Target, a cupin domain-containing protein from a Gemmatimonadota bacterium: MAHCRSTRGANTLLALFLVAACTEAPPADAPAEDGATQLDAEVAVEPAAEANVFHPGDALPWGEPNNGMRYLALYGQSSAGGAPFVFRLEVQPGFELAPHTHPITEHMTVLSGNFFVGIGETFDRQAATAYGPGSYLAIAAGVPAYMWVEEETVVQVHGVGPLTTDFITPPEG

Starting binder, a nanobody: QVQLVESGGGLVQAGGSLRLSCAASGFTHEVRDMYWYRQAPGKEREWVAAINLLFPRTEYADSVKGRFTISRDNAKNTVYLQMNSLKPEDTAVYYCYVDERDDYWGQGTQVTVSA

Backbone model:
């Protein structure tokens, strides 16, 4: 439906075309309706539009176990910059992350088990706190944290991507 | 020196396949997160796929999901991007990226998909 281009005040169409009489600008930069100067110039590959997501608790699509972990993507992609994401991790004893930072605030909710988290650049089990089910943590962008579990633990993670990881120990070059 | 070297780009007809490789060297430990990005002419660089050891699963941009597969060599520091069912809109320079304290980018490999 081309829109108001013929609206140089040309209201003839109002009655039948349901013309939105106000947007007749020659500038075809309005929300890229089909306009784009003809749309096709390029059908640019656009990201898929956001959609509603529903995961009944008895039908969660957990991925296959790998290295003692399972991953459950709930919304979005954590690697995509500027986009919201939600996922869960199920981890087993032996899971441990050395001190690291993310470029975004990482929000975590403990759903089961106990999640040990410390803040700082040195892994110090005595300085960490255990967070049981129902706990919520937000670790700000750039703040180093380390973590581990001693029993099967499920944590939900959410934020606005990218959730990239920078470990405090630098690579040797 | 830390280096990322992409290879495997080229010209292919729509519907065809290519496999890109990224070899990482000069790191002193297993690189945990490796990514593919691409940049089409006149557009901003965009994320395509990721393989993250912290999350033992792969992630894909919606525009390539189901067609592209990222995987990792048992040698740990080489990743691949298998690109199937290629479309003209996949035409871009493809970059390997590693975020390990600093941002490391490869020089890119051109993929051109003709109609």
């Amino acid at each position: 439906m081309a829109h108001c281009r013929s609206t140089r005040g040309a209201n003839t169409l109002l009655a039948l075309f349901l013309v939105a009489a106000c947007t007749e600008a020659p500038p075809a930069d309005a929300p890229a309706e089909d306009g784009a100067t003809q749309l096709d110039a390029e059908v640019a590959v656009e990201p898929a539009a956001e959609a509603n997501v529903f995961h009944p608790g008895d039908a969660l699509p957990w991925g296959e176990p790998n290295n003692g972990m399972r991953y459950l993507a709930l919304y979005g992609q954590s690697s995509a910059g500027g986009a919201p994401f939600v996922f869960r991790l199920e981890v087993q004893p032996g899971f441990e992350l050395a001190p690291h930072t993310h470029p975004i605030t990482e929000h975590m909710t403990v759903l089961s088990g106990n999640f040990f988290v410390g803040i700082g650049e040195t892994f110090d089990r005595q300085a960490a706190t255990a967070y049981g089910p129902g706990s919520y943590l937000a670790i700000a962008a750039g703040v180093p944290a380390y973590m581990w579990v001693e029993e099967e633990t499920v944590v939900q993670v959410h934020g606005v991507g990218p959730l990239t990881t920078d470990f405090i120990t630098p690579p040797e070059g | 020196q830390v280096q990322l070297v992409e290879s495997g780009g080229g010209l292919v007809q729509a519907g065809g396949s290519l496999r890109l490789s990224c070899a990482a060297s000069g790191f002193t430990h297993e690189v945990r997160d490796m990514y593919w990005y691409r940049q089409a002419p006149g557009k901003e660089r965009e994320w395509v796929a990721a393989i993250n050891l912290l999350f033992p699963r792969t992630e894909y941009a919606d525009s390539v999901k189901g067609r592209f597969t990222i995987s990792r060599d048992n040698a740990k520091n080489t990743v691949y991007l298998q690109m199937n069912s290629l479309k003209p809109e996949d035409t871009a320079v493809y970059y390997c990226y590693v975020d390990e304290r600093d941002d490391y980018w490869g020089q890119g490999t051109q993929v051109t998909v003709s109609a």

The site combines target strand residues Met69, Tyr71 and Leu89 with loops that include Gln77 to Ala80 and Leu163 to Pro171. The nanobody's CDR2 lies against the strands and, with framework Trp47, meets the first of these loops, while CDR1 and CDR3 meet the second. Numbering is sequential along each chain, with no antibody scheme. All structures and binding outcomes here are computed, and none has been measured.

## Step 1: Arg57

Q: What does R57V do to the starting design?

A: R57V is predicted to bind more weakly. In CDR2, Arg57 rests against target Tyr71, and with valine there is no reliable model of the complex. The shorter side chain may fit this arrangement poorly. The starting design remains the running best.

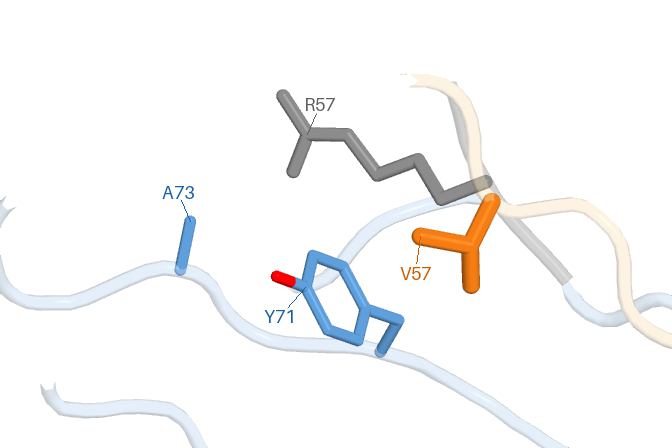
R57V laid onto the earlier pose, with the old side chain gray, the new one orange, and target Tyr71 and Ala73 blue. Each close-up shows one of several predicted models, with close polar atoms joined by dashes; the text follows the consensus of the predictions, so the two can differ.

## Step 2: His29, Asp33 and Leu54

Q: How does H29Q/D33L/L54I fare?

A: Predicted affinity is lower, so the mutations are dropped. His29 and Asp33 in CDR1 only graze the target, while Leu54 in CDR2 sits against target Leu97. The variant cannot be placed with confidence, and no single mutation can be blamed.

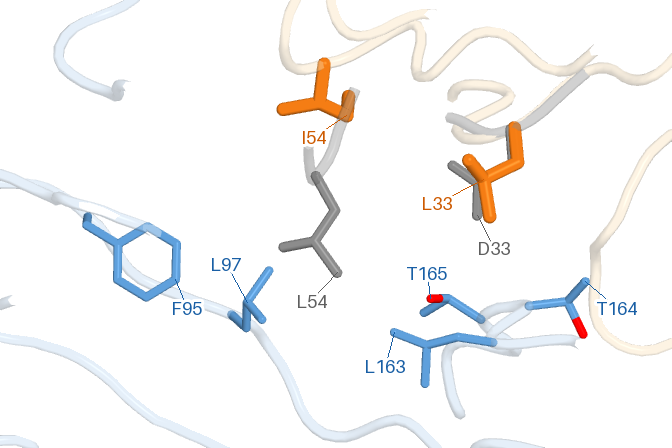
L54I and D33L laid onto the earlier pose, near target Phe95, Leu97 and Leu163 to Thr165.

## Step 3: Asn52

Q: What follows from N52R in CDR2?

A: N52R is predicted to bind more tightly and becomes the running best. Asn52 has no consistent partner. In a shifted pose, Arg52 hydrogen-bonds to target Ser79 and the backbone of target Leu163, probably because its length reaches acceptors that asparagine cannot.

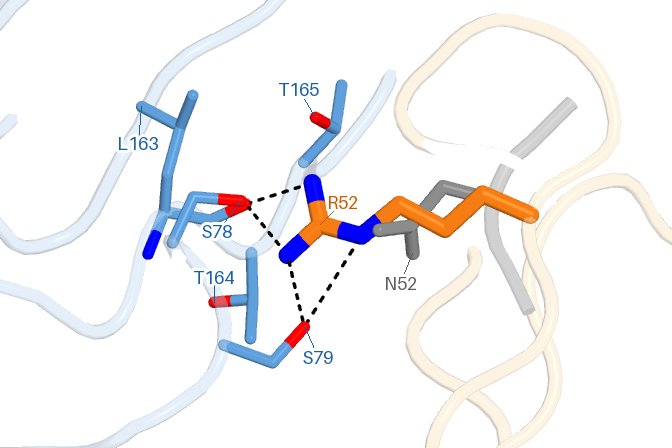
N52R with target Ser78, Ser79 and Leu163 to Thr165.

## Step 4: Arg57

Q: What does R57V do with Arg52 in place?

A: Predicted binding is stronger, making N52R/R57V the running best. Arg57 has lost its contact with target Tyr71 since step 3, and Val57 restores it. As the pose moves, binder Glu59 gains a hydrogen bond to Tyr71 and binder Pro56 meets target Met69, although some contacts go, including the bond from Arg52 to target Ser79. Compared with step 1, this shows that a mutation's predicted effect can depend on its neighbours.

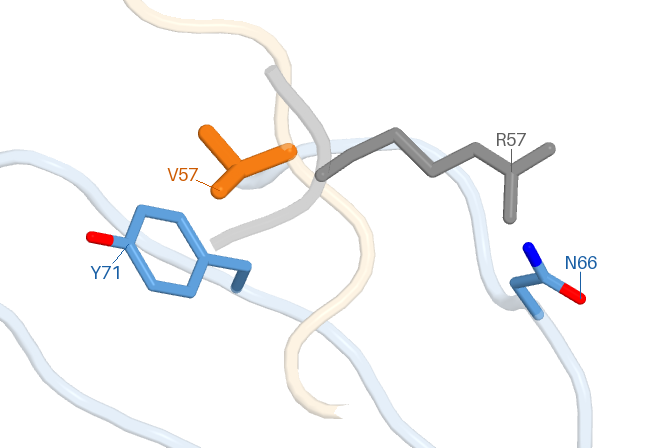
R57V with target Asn66 and Tyr71.

## Step 5: Pro56, Asp99 and Arg101

Q: What is the effect of P56V/D99Y/R101W?

A: The variant is predicted to bind more weakly and is set aside. In CDR2, Val56 keeps proline's contact with target Asn66 but loses Met69. In CDR3, Tyr99 lacks aspartate's hydrogen bond to the backbone of target Thr165, while the Trp101 backbone gains one to target Asp166. The losses may outweigh the gain, though the pose also changes.

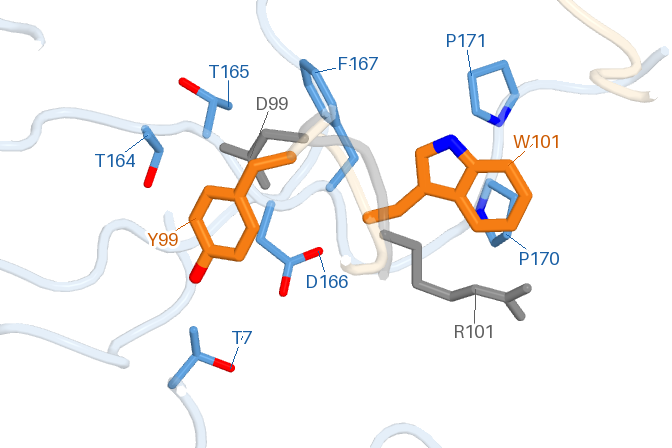
D99Y and R101W near target Thr164 to Phe167 and Pro170, with the old binder laid onto the new pose.

## Step 6: Arg32

Q: How does R32I in CDR1 compare?

A: R32I lowers predicted affinity, so Arg32 stays. Both side chains lie against target Phe167, and isoleucine also reaches Pro171. These contacts do not explain the decline.

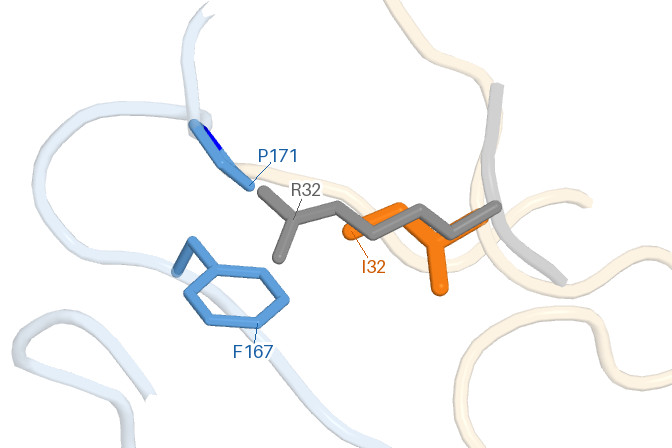
R32I near target Phe167 and Pro171, with the old binder laid onto the new pose.

## Step 7: Arg101

Q: What happens when R101G removes a CDR3 side chain?

A: Predicted binding is much weaker, and Arg101 is kept. Arginine leans on target Pro170, whereas glycine makes no lasting contact. The binder shifts, and its Asp99 stops packing against target Thr164. Glycine may loosen CDR3, with effects beyond the missing side chain.

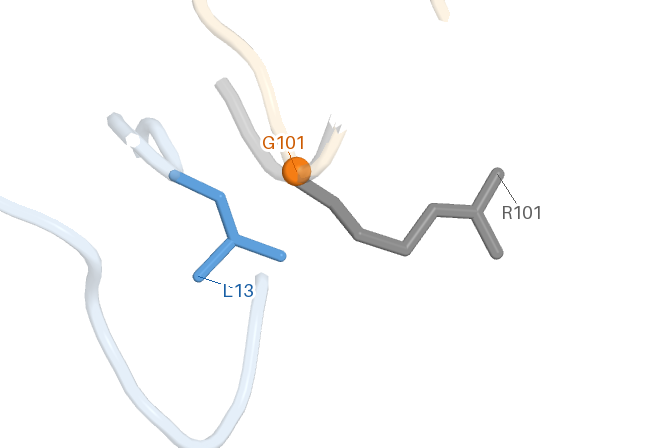
R101G with target Leu13, the old binder laid onto the new pose.

## Step 8: Glu59

Q: What does E59S do in CDR2?

A: E59S is predicted to bind far more weakly and is discarded. Glu59 hydrogen-bonds to target Tyr71, Ser78 and Ser79, including the backbone of both serines. The variant has no dependable pose, and Ser59 is probably too short to span this polar cluster.

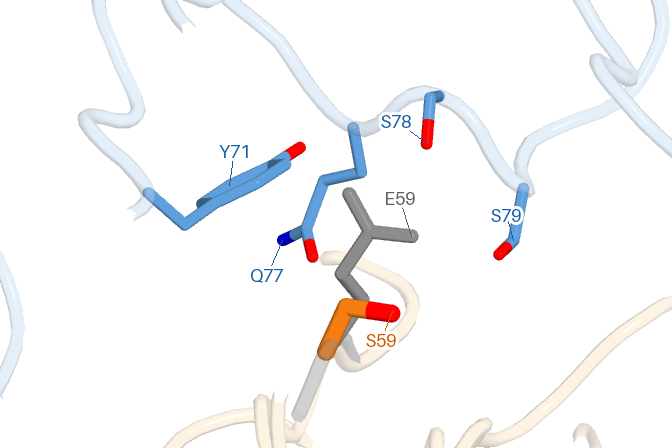
E59S laid onto the earlier pose, near target Tyr71 and Gln77 to Ser79.

## Step 9: Arg32, Glu59 and Asp99

Q: What comes of R32L/E59I/D99N?

A: Predicted affinity is much lower, with no convincing pose, and the running best stands. Isoleucine cannot reproduce the hydrogen bonds of binder Glu59, which is a plausible cause. However, the residues facing target Phe167 and Thr164 change too.

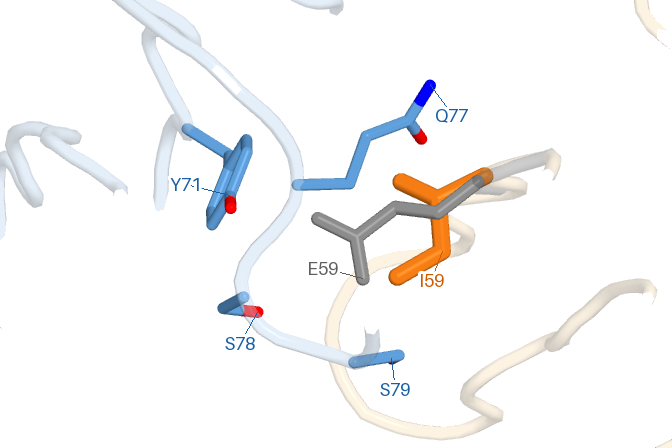
E59I laid onto the earlier pose, near target Tyr71 and Gln77 to Ser79.

## Step 10: Leu54

Q: How does the design respond to L54N?

A: L54N makes predicted binding far weaker, so leucine stays. Binder Leu54 nestles among target Leu97, Thr165 and Phe167, and the variant gives no trustworthy model. Asparagine is similar in size but polar, which suggests that this patch needs a hydrophobic partner.

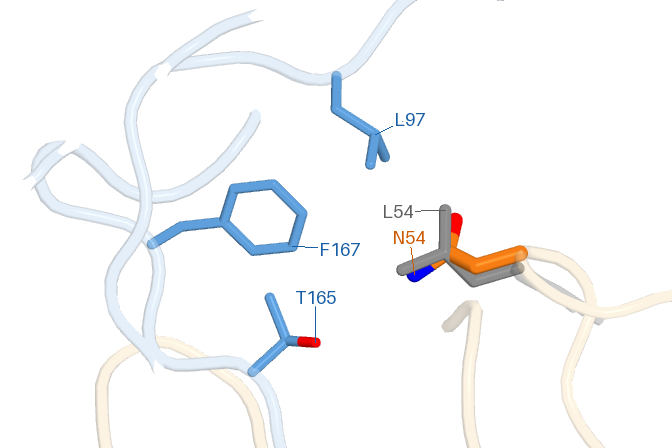
L54N with target Leu97, Thr165 and Phe167.

## Step 11: Phe55, Glu59 and Glu100

Q: What is the result of F55V/E59V/E100H?

A: It is predicted to bind much more weakly and is not kept. Binder Phe55 contacts target Tyr71, Phe87 and Leu89, while binder Glu100 is peripheral. The new pose is uncertain. Losing the Glu59 carboxylate could be enough, but the other mutations may contribute.

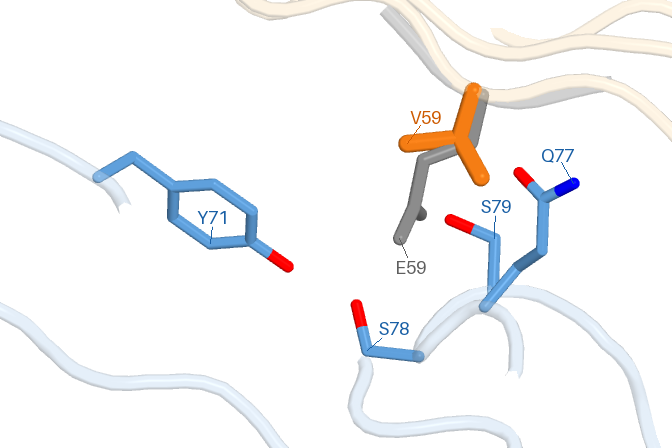
E59V laid onto the earlier pose, near target Tyr71 and Gln77 to Ser79.

## Step 12: Tyr35

Q: What does Y35R do in CDR1?

A: Predicted affinity is far lower with Y35R, so Tyr35 remains. Tyrosine sits against target Thr164, and the variant cannot be reliably positioned. A flexible, charged chain seems a poor substitute for the ring.

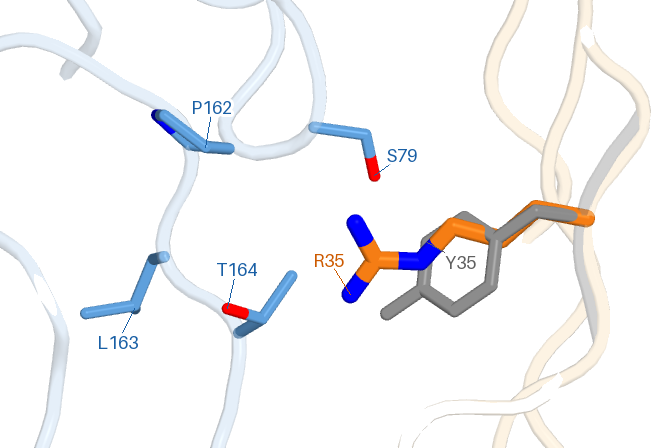
Y35R laid onto the earlier pose, near target Ser79 and Pro162 to Thr164.

## Step 13: Val57

Q: How does V57F fare?

A: V57F is predicted to bind more weakly, and valine is retained. Phe57 still touches target Tyr71, but the pose moves. New contacts form elsewhere, while binder Phe55 loses Tyr71 and binder Leu54 loses target Thr165. The larger ring may displace its CDR2 neighbours.

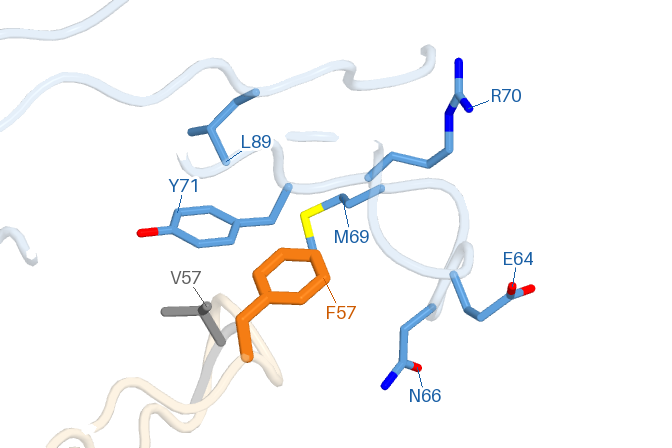
V57F near target Asn66, Met69, Tyr71 and Leu89, with the old binder laid onto the new pose.

## Step 14: Glu59

Q: What happens with E59Q?

A: Predicted binding is much weaker, so Glu59 stays. Glutamine has nearly the same shape, yet yields no reliable pose. The hydroxyl and backbone NH groups around target Ser78 and Ser79 probably favor a charged acceptor over a neutral amide.

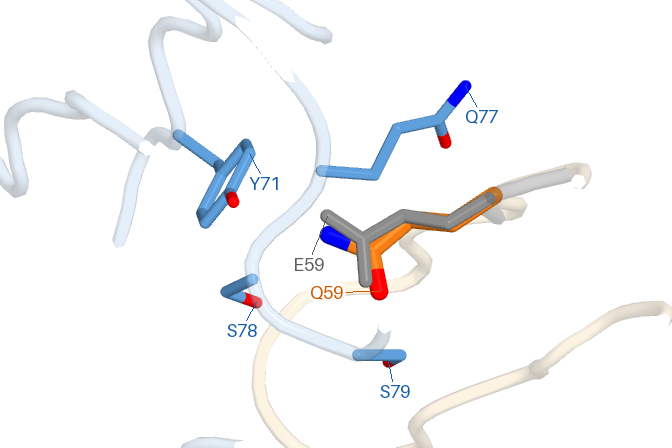
E59Q laid onto the earlier pose, near target Tyr71 and Gln77 to Ser79.

## Step 15: Arg32, Phe55 and Asp99

Q: What is the effect of R32Y/F55I/D99S?

A: Predicted affinity is higher, and all three mutations join the running best. In an altered pose, Tyr32 keeps target Phe167 and adds Pro171, both good partners for an aromatic ring. Ile55 holds target Tyr71 and Leu89 but releases Phe87. Ser99 gives up a hydrogen bond to the backbone of target Thr165, but also removes a negative charge near target Asp166. Better packing or less repulsion could be responsible, and the individual effects cannot be separated.

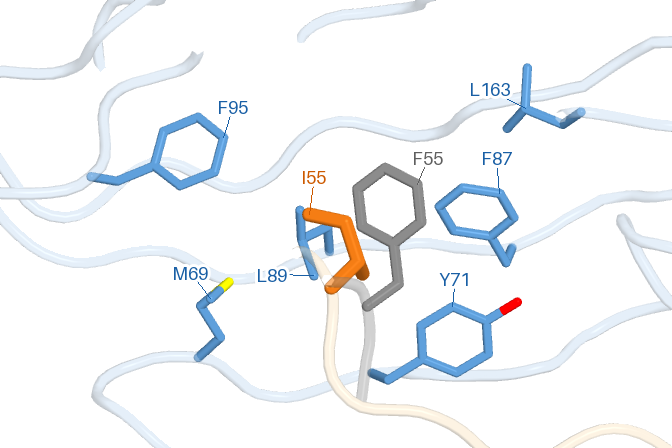
F55I with target Met69, Tyr71, Phe87, Leu89, Phe95 and Leu163.

## Step 16: Glu59

Q: How does E59Y compare with this running best?

A: E59Y is predicted to bind far more weakly and is dropped. No credible pose emerges. Tyrosine can form hydrogen bonds, but its bulky, neutral ring probably cannot match glutamate's links to target Tyr71, Ser78 and Ser79.

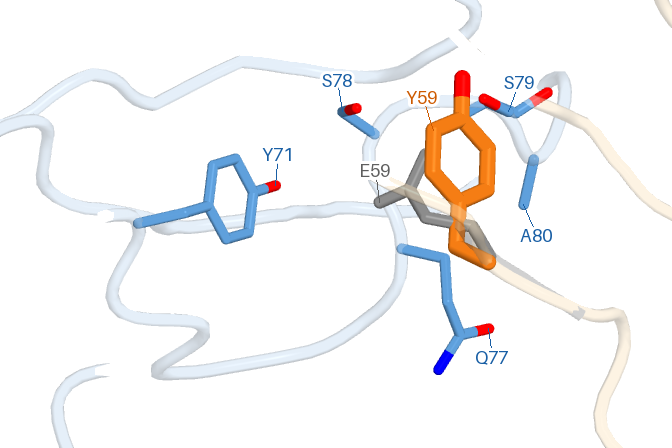
E59Y laid onto the earlier pose, near target Tyr71 and Gln77 to Ala80.

## Step 17: Glu100

Q: What does the charge reversal E100R do in CDR3?

A: Predicted binding is about the same, and Glu100 stays. Either side chain only brushes the target near Asp166, which may explain the tolerance. The pose shifts and binder Arg101 leaves target Pro170, so that contact alone seems unlikely to account for step 7.

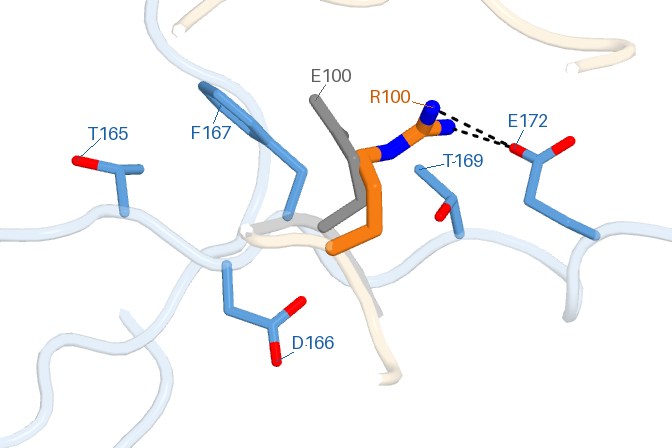
E100R with target Thr165 to Phe167, Thr169 and Glu172.

## Step 18: Pro56, Glu100 and Arg101

Q: What follows from P56F/E100R/R101G?

A: Predicted affinity is lower, leaving the running best unchanged. In a shifted pose, Phe56 adds target Asn67 to proline's contacts, and Arg100 hydrogen-bonds to the backbone of target Phe167. Gly101 loses target Pro170 but bonds through its backbone to Asp166. The contacts offer no clear explanation, although removing proline and adding glycine may make the loops more flexible.

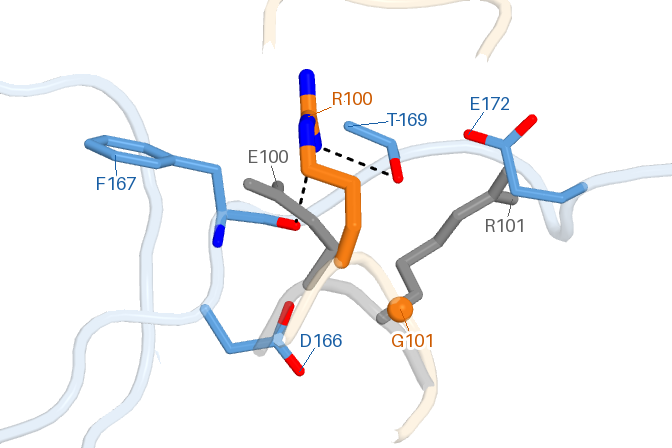
R101G and E100R near target Asp166, Phe167, Thr169 and Glu172, with the old binder laid onto the new pose.

## The overall best design

The best design carries R32Y/N52R/F55I/R57V/D99S. It is predicted to bind far more tightly than the start, with a confidently modelled interface.

Its sequence: QVQLVESGGGLVQAGGSLRLSCAASGFTHEVYDMYWYRQAPGKEREWVAAIRLLIPVTEYADSVKGRFTISRDNAKNTVYLQMNSLKPEDTAVYYCYVSERDDYWGQGTQVTVSA

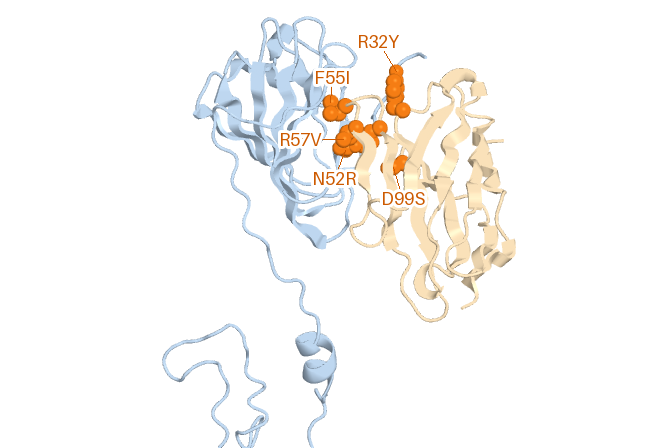
The final complex, with the target pale blue, the binder pale orange and the mutated side chains as orange spheres.

## What this target wants

The predictions most clearly favor glutamate at binder position 59, facing target Tyr71, Ser78 and Ser79. They also favor a long hydrogen-bond donor at 52, where arginine finally reaches target Ser78 and the Leu163 backbone.

Around these polar contacts, they favor hydrophobic or aromatic packing: binder Leu54 on target Phe167, binder Tyr35 on target Thr164 and, once Arg52 is present, a compact Val57 on target Tyr71. Binder Tyr32, Ile55 and Ser99 are supported only as a set. Binder Trp47 and Pro56 also line the interface, but neither is tested alone.

On the binder, the predictions argue against replacing Glu59, even with glutamine, and against asparagine at 54, arginine at 35, phenylalanine at 57, isoleucine at 32 or glycine at 101. Added contacts alone do not guarantee stronger predicted binding.